Side-chain swaps in a nanobody against a PFL_4695 family protein

The target is an integrating conjugative element protein of the PFL_4695 family, from Pseudomonas borbori.

Target sequence: MLPVSSALLSPGNIAPRALNMPGLRPFFLLGGDPRSLSWLRENAARLRAMGAVGLAVEVADSEALSRIRATAPDLVIVPVNGDDIAARLRISHYPVLVTATRLDQ

Starting nanobody, numbered sequentially rather than by an antibody scheme: DVQLVESGGGLVQPGGSLRLSCAASGRTSSILLTGWFRQAPGKAREFVVAIFWDGTTTDAVSLEGRFTISRDNAKNTVYLQINSLRPEDTAVYYCASLTREGLLRYLLGGPYGYWGQGTLVTVSS

Predicted structure:
């Protein structure tokens, strides 16, 4: 399952936008980079409250995955190539939170 | 397909312990994680704890370390050890597994993955 790389995604800024995807469950994309880890620390309570599943889209090895999980140990975070979902939602950067009605940082 | 069967529920006194089992069969090689959930009477089903394919687990800090998840790969069985049982732990406990192939389906509103039928834990006063 490791390593995971996502060619269509990189750390960066995303402008918030509305979505209309009834039934979509909340999830977030992130990597092991400092921007992703700071974002995760700042947002962990919100992510937990909505039950969001984390997709770790750029993870070199088990130590990197452990660092991500240690930042929010009560969340479900799985390593997965994010290119398919990124293409579907036209996302090019992480970290990002996606819900049925919006996507934002 | 994956089939999950829970067992080990029952009636216990406060302060007691139980070990729940979640036996998996079928196409188990693609499981990313197996989680335990519970549903108390009149409440929504809530997540308890999960174990990932690599043996790491989620932190159950909100449950004060009373719940420990483990796995026996030879038996394809995940266990939930529940210690220091309290009346508020009374619930039907379910296991569920999320597979690699099911992840996108789940995010698009499908089921979490494969679910067991549940096992009842009752903590008497």
């Amino acid at each position: 399952m490791l390593p995971v790389s996502s060619a269509l995604l990189s750390p960066g800024n995303i402008a918030p936008r509305a979505l209309n995807m009834p039934g979509l469950r909340p999830f977030f994309l992130l990597g092991g980079d400092p921007r992703s880890l700071s974002w995760l620390r700042e947002n962990a309570a919100r992510l937990r409250a909505m039950g969001a599943v984390g997709l770790a889209v750029e993870v070199a090895d088990s130590e990197a995955l452990s660092r991500i999980r240690a930042t929010a140990p009560d969340l479900v975070i799985v390593p997965v190539n994010g290119d398919d979902i990124a293409a579907r939602l036209r996302i090019s950067h992480y970290p990002v939170l996606v819900t049925a009605t919006r996507l934002d940082q | 397909d994956v089939q999950l069967v829970e067992s080990g529920g029952g009636l216990v006194q406060p302060g007691g312990s139980l070990r729940l089992s979640c036996a998996a069969s079928g196409r188990t090689s693609s499981i990313l994680l197996t989680g335990w959930f519970r549903q108390a009477p009149g409440k929504a089903r809530e997540f308890v704890v999960a174990i990932f394919w690599d043996g790491t687990t989620t932190d159950a800090v909100s449950l004060e370390g009373r719940f420990t998840i483990s796995r026996d790969n030879a038996k394809n069985t995940v266990y939930l050890q529940i210690n220091s049982l309290r009346p508020e732990d009374t619930a039907v406990y379910y296991c569920a597994s999320l597979t690699r192939e099911g992840l996108l389906r789940y995010l698009l509103g499908g089921p979490y993955g494969y679910w067991g039928q549940g096992t009842l834990v009752t903590v008497s006063s």

Every structure and every effect on binding described here is a computational prediction, not a measurement.

Mutant 1. The swap Y106F, in CDR3 of the binder, leaves predicted affinity about the same. In the parent, which for now is the starting design, Y106 lies against the target's loop residue R25 and forms a hydrogen bond to it through the binder's backbone. Phenylalanine keeps both interactions. The swap removes only the tyrosine hydroxyl, which appears to contribute little here. The parent stays as it is.

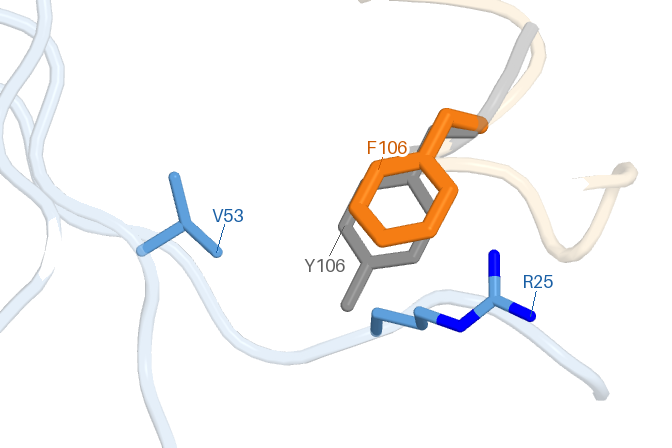
Y106F near the target's R25 and V53, with the old side chain in gray, the new one in orange and target residues in blue. Each close-up shows one of several predicted models, with close polar atoms joined by dashes; only those that persist from model to model count as bonds in the text.

Mutant 2. Y106L is predicted to impair binding severely. The contacts of Y106 with the target's R25 have no counterpart to inspect, because the mutant cannot be placed reliably on the target. Leucine is hydrophobic like phenylalanine, but it is branched and lacks a flat face. Since either ring is accepted, a reasonable inference is that an aromatic side chain matters here, whether for resting against arginine or for supporting the shape of CDR3. The swap is dropped.

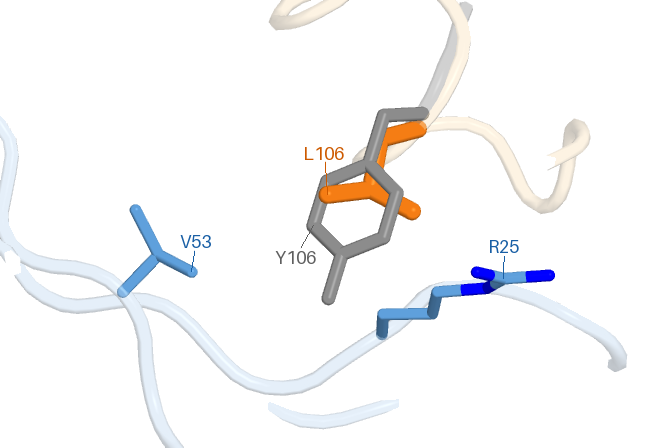
Y106L with the target's R25 and V53.

Mutant 3. Three swaps come together, W53Y in CDR2 and L107F and G113D in CDR3, and predicted affinity rises. At binder position 107, leucine contacts the target's strand residues F27 and L55, and its backbone forms a hydrogen bond with the backbone of R25. Phenylalanine keeps all of this and also reaches the target's V53 and packs against R25, as a larger ring on a hydrophobic patch might. The binder's Y53 retains tryptophan's contacts with the target's M1 and P79 but gives up L65. Position 113 has no lasting contact as either glycine or aspartate. The nanobody also shifts on the target, so that its L104 gains the target's R88 and its L32 leaves M1. The wider reach of F107 is a plausible cause of the gain, but this mutant cannot separate the three swaps. All are carried into the new parent.

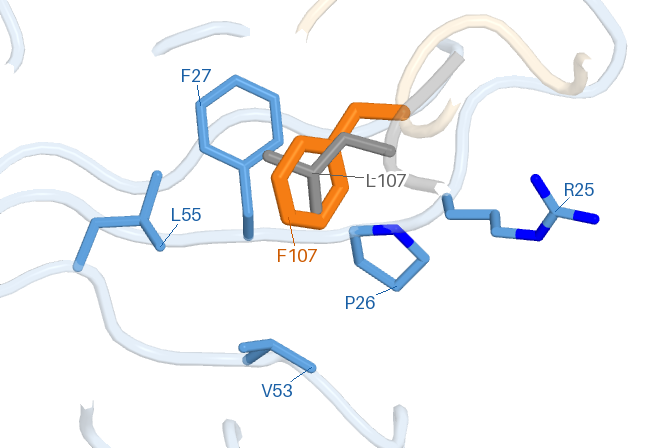
L107F among the target's R25, P26, F27, V53 and L55.

Mutant 4. With L108N in CDR3, the design is expected to be a much weaker binder. The parent's L108 only grazes the target's loop residues M21, G23 and L24, yet the asparagine mutant has no dependable bound structure. Such light contacts do not readily explain so large a loss. A polar amide may be unwelcome beside methionine and leucine, or L108 may help CDR3 hold its shape. Leucine stays.

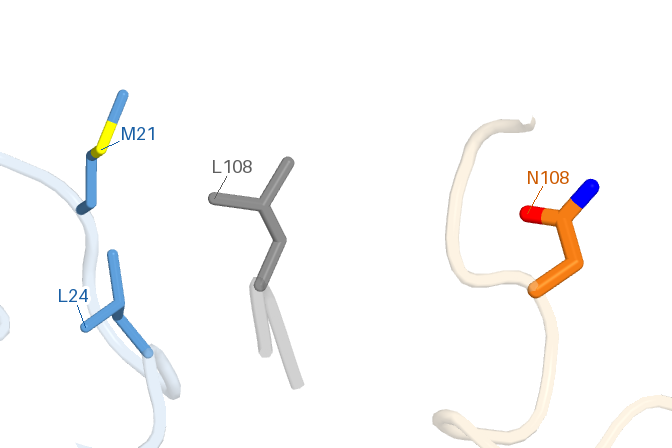
L108N laid onto the parent's pose, beside the target's M21 and L24.

Mutant 5. The predicted effect of L104Q with L108M, both in CDR3, is strongly negative. In the parent, L104 rests against the target's helix residues I85 and R88, while L108 brushes the loop at M21, G23 and L24. The mutant yields no trustworthy complex. Glutamine puts a polar group where leucine meets isoleucine, which is a likely cost. Methionine is still hydrophobic but is more flexible and differently shaped, so it may also contribute. Neither swap can be blamed alone, and neither is kept.

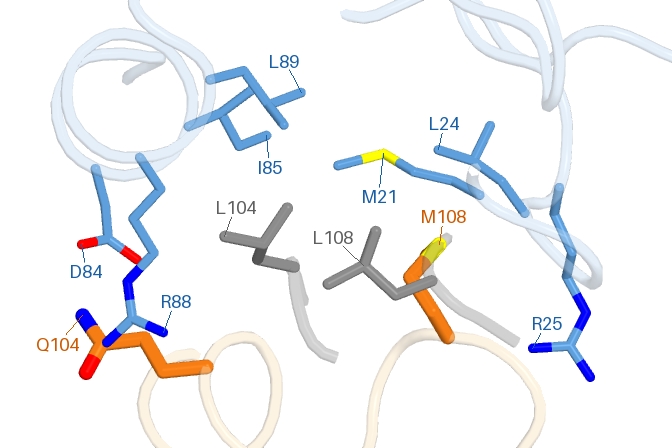
L104Q and L108M laid onto the parent's pose, with target residues including M21, L24, I85, R88 and L89.

Mutant 6. Y106F, now made in the parent from mutant 3, has essentially no predicted effect. As in mutant 1, phenylalanine preserves both the contact with the target's R25 and the hydrogen bond from the binder's backbone. The hydroxyl again looks dispensable, even after the nanobody has shifted. The parent keeps its tyrosine.

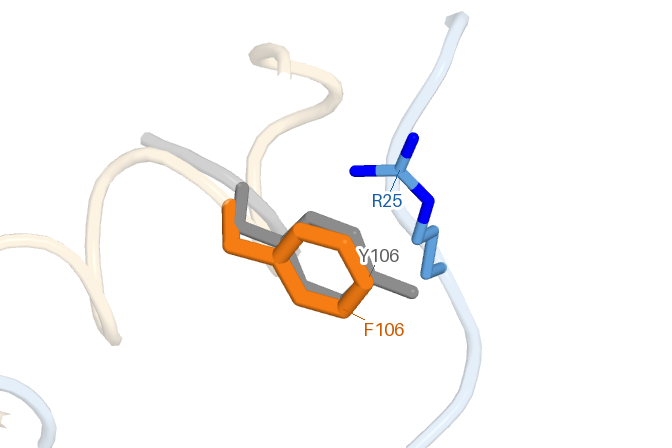
Y106F next to the target's R25.

Mutant 7. G102S, in CDR3, is predicted to improve binding. Neither glycine nor serine makes a persistent contact with the target, and the differences appear elsewhere. The binder's T56 gains the target's V78, and its L104 gains F27. Meanwhile the binder's F52 leaves V76, F107 no longer packs against R25, and G110 loses its backbone hydrogen bond to R25. This mixture of gains and losses offers no clear explanation. Serine allows fewer backbone conformations than glycine, so it may steady the loop in a useful shape. This mutant becomes the parent.

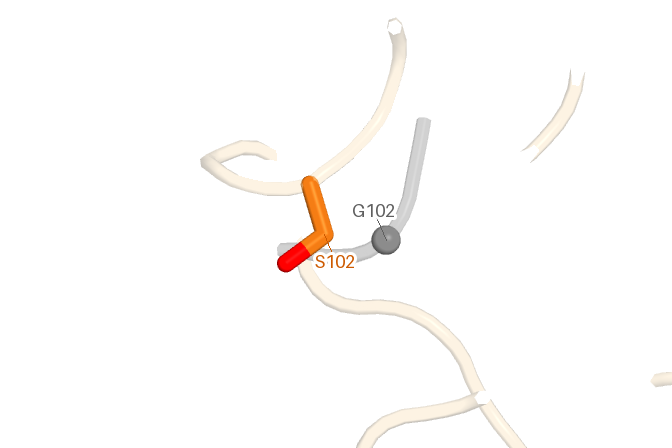
G102S, with no target residue close enough to be drawn.

Mutant 8. Predicted affinity hardly moves with T58V in CDR2. Threonine only skims the target's loop residue V76, and valine has no consistent contact at all. The two side chains are nearly the same shape, with a methyl group replacing a hydroxyl, and in this setting there seems to be little to gain or lose. The parent is unchanged.

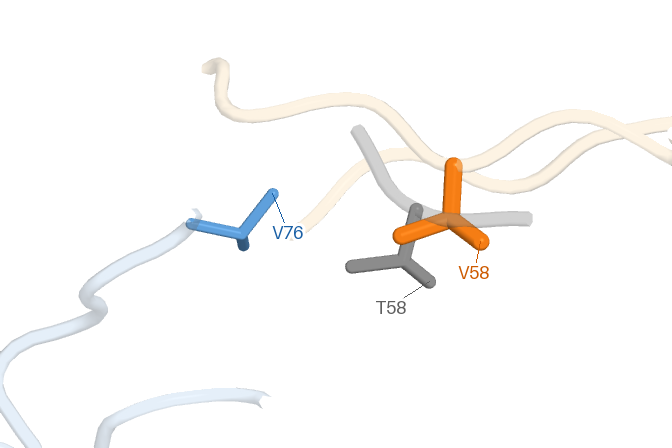
T58V near the target's V76.

Mutant 9. D54F, also in CDR2, makes predicted affinity fall sharply. The parent's D54 forms a salt bridge with R69, on a target helix. Phenylalanine cannot pair with that charge and instead contacts the target's M1 and P79. Its neighbours lose contacts too: the binder's Y53 gives up a hydrogen bond to the backbone of P79, and T56 gives up both a hydrogen bond to R69 and its contact with V78. The binder's F107 does regain R25. The likely lesson is that aspartate anchors a small polar network in CDR2, which new hydrophobic contacts do not replace. D54 is retained.

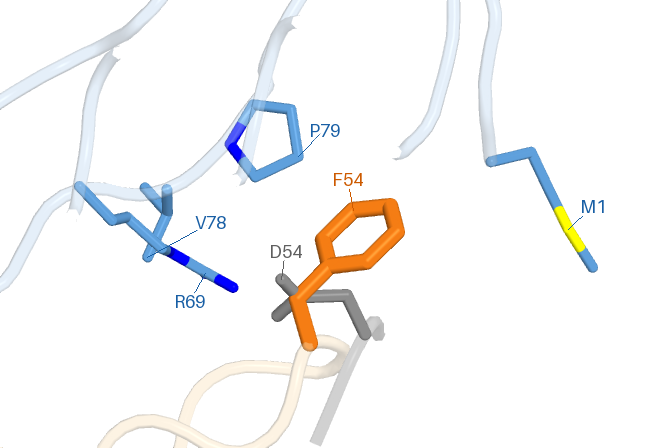
D54F with the target's M1, R69, V78 and P79.

Mutant 10. Combining R100W and F107Y in CDR3 is expected to give a far weaker binder. In the parent, R100 has no regular contact with the target, while F107 sits on the target's F27, V53 and L55 and pairs its backbone with that of R25. No reliable pose emerges for the mutant. Tyrosine brings a hydroxyl to a hydrophobic patch, and tryptophan brings bulk and removes a charge from the loop. Either could be responsible, and both are discarded.

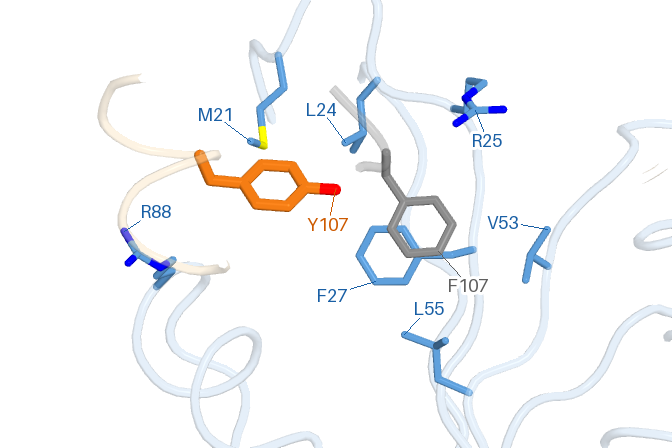
F107Y laid onto the parent's pose, with target residues including L24, R25, F27, V53 and L55.

Mutant 11. Y53S in CDR2, together with Y106P and F107S in CDR3, is predicted to impair binding greatly. The parent's Y53 contacts the target's M1 and P79 and forms a hydrogen bond to the P79 backbone. Its Y106 engages R25, and its F107 covers F27, V53 and L55. The mutant removes all three aromatic rings and has no credible placement on the target. Serine is too short to fill the space of a ring, and proline restricts the backbone and lacks an amide hydrogen. The loss cannot be divided among the swaps, and none goes forward.

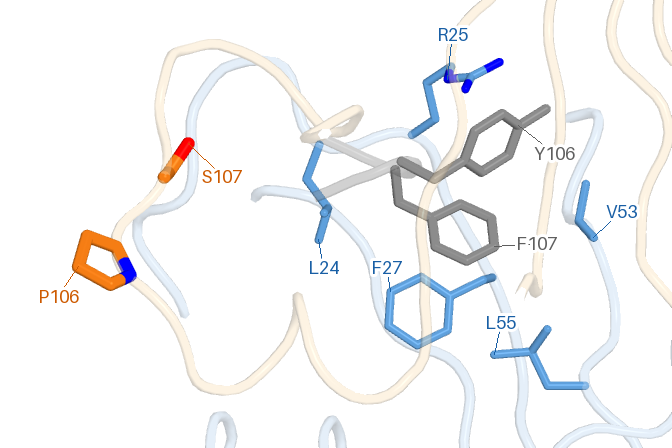
F107S and Y106P laid onto the parent's pose, beside the target's L24, R25, F27, V53 and L55.

Mutant 12. For T58V in CDR2 paired with Y106F in CDR3, the predicted effect is positive. Where threonine only skimmed the target's V76, the binder's V58 now meets the target's V53, a hydrophobic match. F106 no longer holds the contacts that tyrosine made with R25, but the neighbouring F107 gains both L24 and R25 of the target. Each swap alone was neutral, T58V in this same parent and Y106F in earlier ones. The benefit therefore seems to depend on context, perhaps through a small readjustment that seats V58 and F107 better. Both swaps enter the new parent.

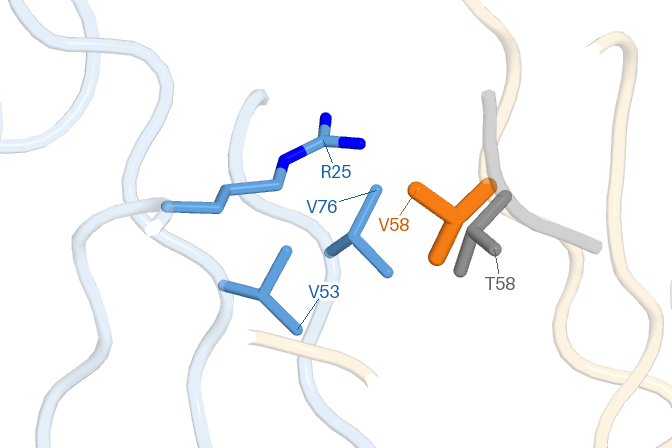
T58V with the target's R25, V53 and V76.

Mutant 13. Predicted affinity falls steeply with F107L, which restores the starting residue in CDR3. The parent's F107 spans the target's L24, R25, F27, V53 and L55. Leucine keeps F27, V53, L55 and the backbone hydrogen bond, but no longer packs against L24 or R25. The nanobody shifts, its L32 leaves the target's V80, and its Y53 loses hydrogen bonds to the backbone of M1 and P79. In exchange, the binder's F52 and T56 reach V76, and F106 forms a backbone hydrogen bond to R25. The larger ring apparently helps to set the position of the whole binder, which supports a role for L107F in mutant 3. F107 stays.

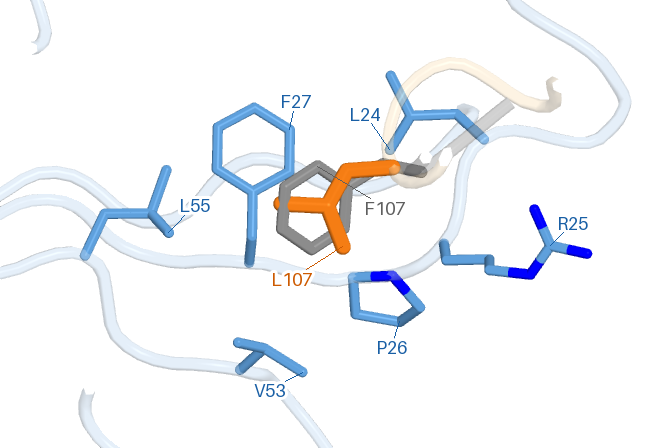
F107L among the target's L24, R25, P26, F27, V53 and L55.

Mutant 14. F107Y, this time alone, is expected to make a much weaker binder. Tyrosine retains the backbone hydrogen bond with the target's R25 and the contacts with F27, V53 and L55, but it does not pack against L24 or R25. The binder's L104 also loses the target's L89. Since the ring is otherwise the same, the hydroxyl probably crowds the site or lacks a polar partner there. This swap may thus account for much of the loss in mutant 10, though the parents differ. It is not adopted.

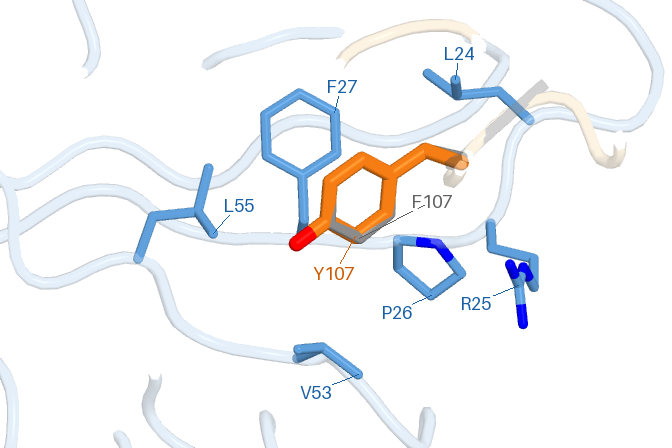
F107Y among the target's L24, R25, P26, F27, V53 and L55.

Mutant 15. The predicted effect of F107S is heavily negative. Serine is small and polar, with little to offer the target's L24, F27, V53 and L55, and the mutant cannot be positioned with any certainty. Taken with leucine and tyrosine, this suggests that binder position 107 needs both the size of a ring and a wholly nonpolar side chain. The parent stands.

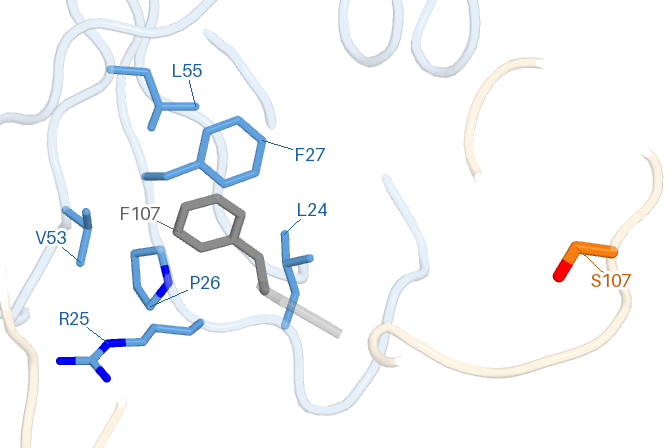
F107S laid onto the parent's pose, with the target's L24, R25, P26, F27, V53 and L55.

Mutant 16. F52V, in CDR2, is predicted to impair binding by a wide margin. Valine still touches the target's strand residue V78, as phenylalanine does, but the nanobody moves. The binder's T56 trades V78 for packing against R69, its V58 trades the target's V53 for V76, and its L103 leaves I85. F106 gains a backbone hydrogen bond to R25. The bulk of F52 probably holds CDR2 in a position that suits the surrounding contacts, so touching the same target residue is not enough. The swap is dropped.

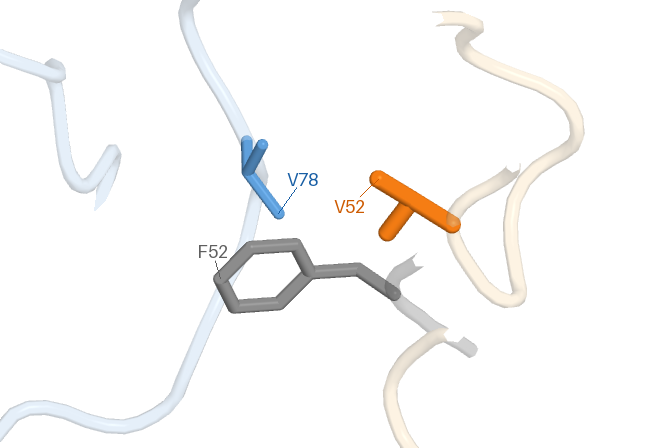
F52V against the target's V78.

The best design overall is mutant 12, which carries W53Y, T58V, G102S, Y106F, L107F and G113D. It is expected to be a far stronger binder than the starting nanobody, and its interface is modelled with confidence.

Final sequence: DVQLVESGGGLVQPGGSLRLSCAASGRTSSILLTGWFRQAPGKAREFVVAIFYDGTTVDAVSLEGRFTISRDNAKNTVYLQINSLRPEDTAVYYCASLTRESLLRFFLGGPYDYWGQGTLVTVSS

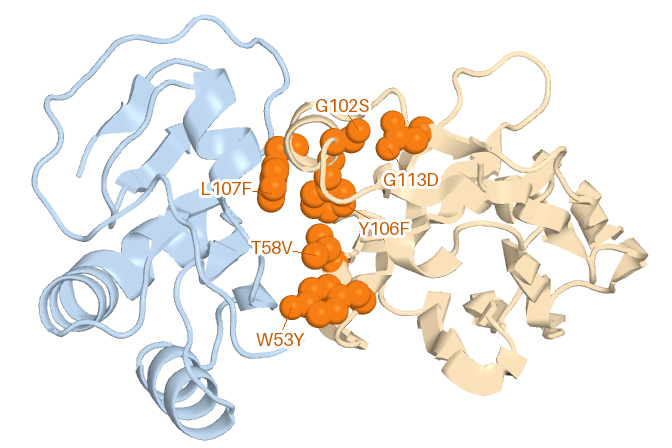
The whole final complex, with the target in pale blue, the binder in pale orange and the side chains that differ from the start as orange spheres.

For this target, the predictions favor a largely hydrophobic CDR3. Binder position 107 has the best-supported preference: phenylalanine covers the target's L24, R25, F27, V53 and L55 while its backbone pairs with that of R25. Leucines flank it, with L108 against the target's M21 and L24, L104 against F27, I85, R88 and L89, and L103 against V80 and I85. Position 103 is never varied, and 104 only alongside another swap. Position 106 appears to need an aromatic ring, and serine is favored over glycine at 102, although neither has a steady target contact in the final design.

In CDR2, the predictions favor the bulk of F52 against the target's V78 and the negative charge of D54 opposite R69, with T56 also forming a hydrogen bond to that arginine. The binder's Y53 lies against the target's M1 and P79 and forms hydrogen bonds to their backbone, though its own share of the gain is not isolated. Valine at 58 meets the target's V53 and helps only when paired with F106.

The changes to avoid, on these predictions, are a smaller or hydroxyl-bearing side chain at 107, a small one at 52, leucine at 106, a hydrophobic replacement for the salt bridge at 54, and polar amides at 108 and probably at 104.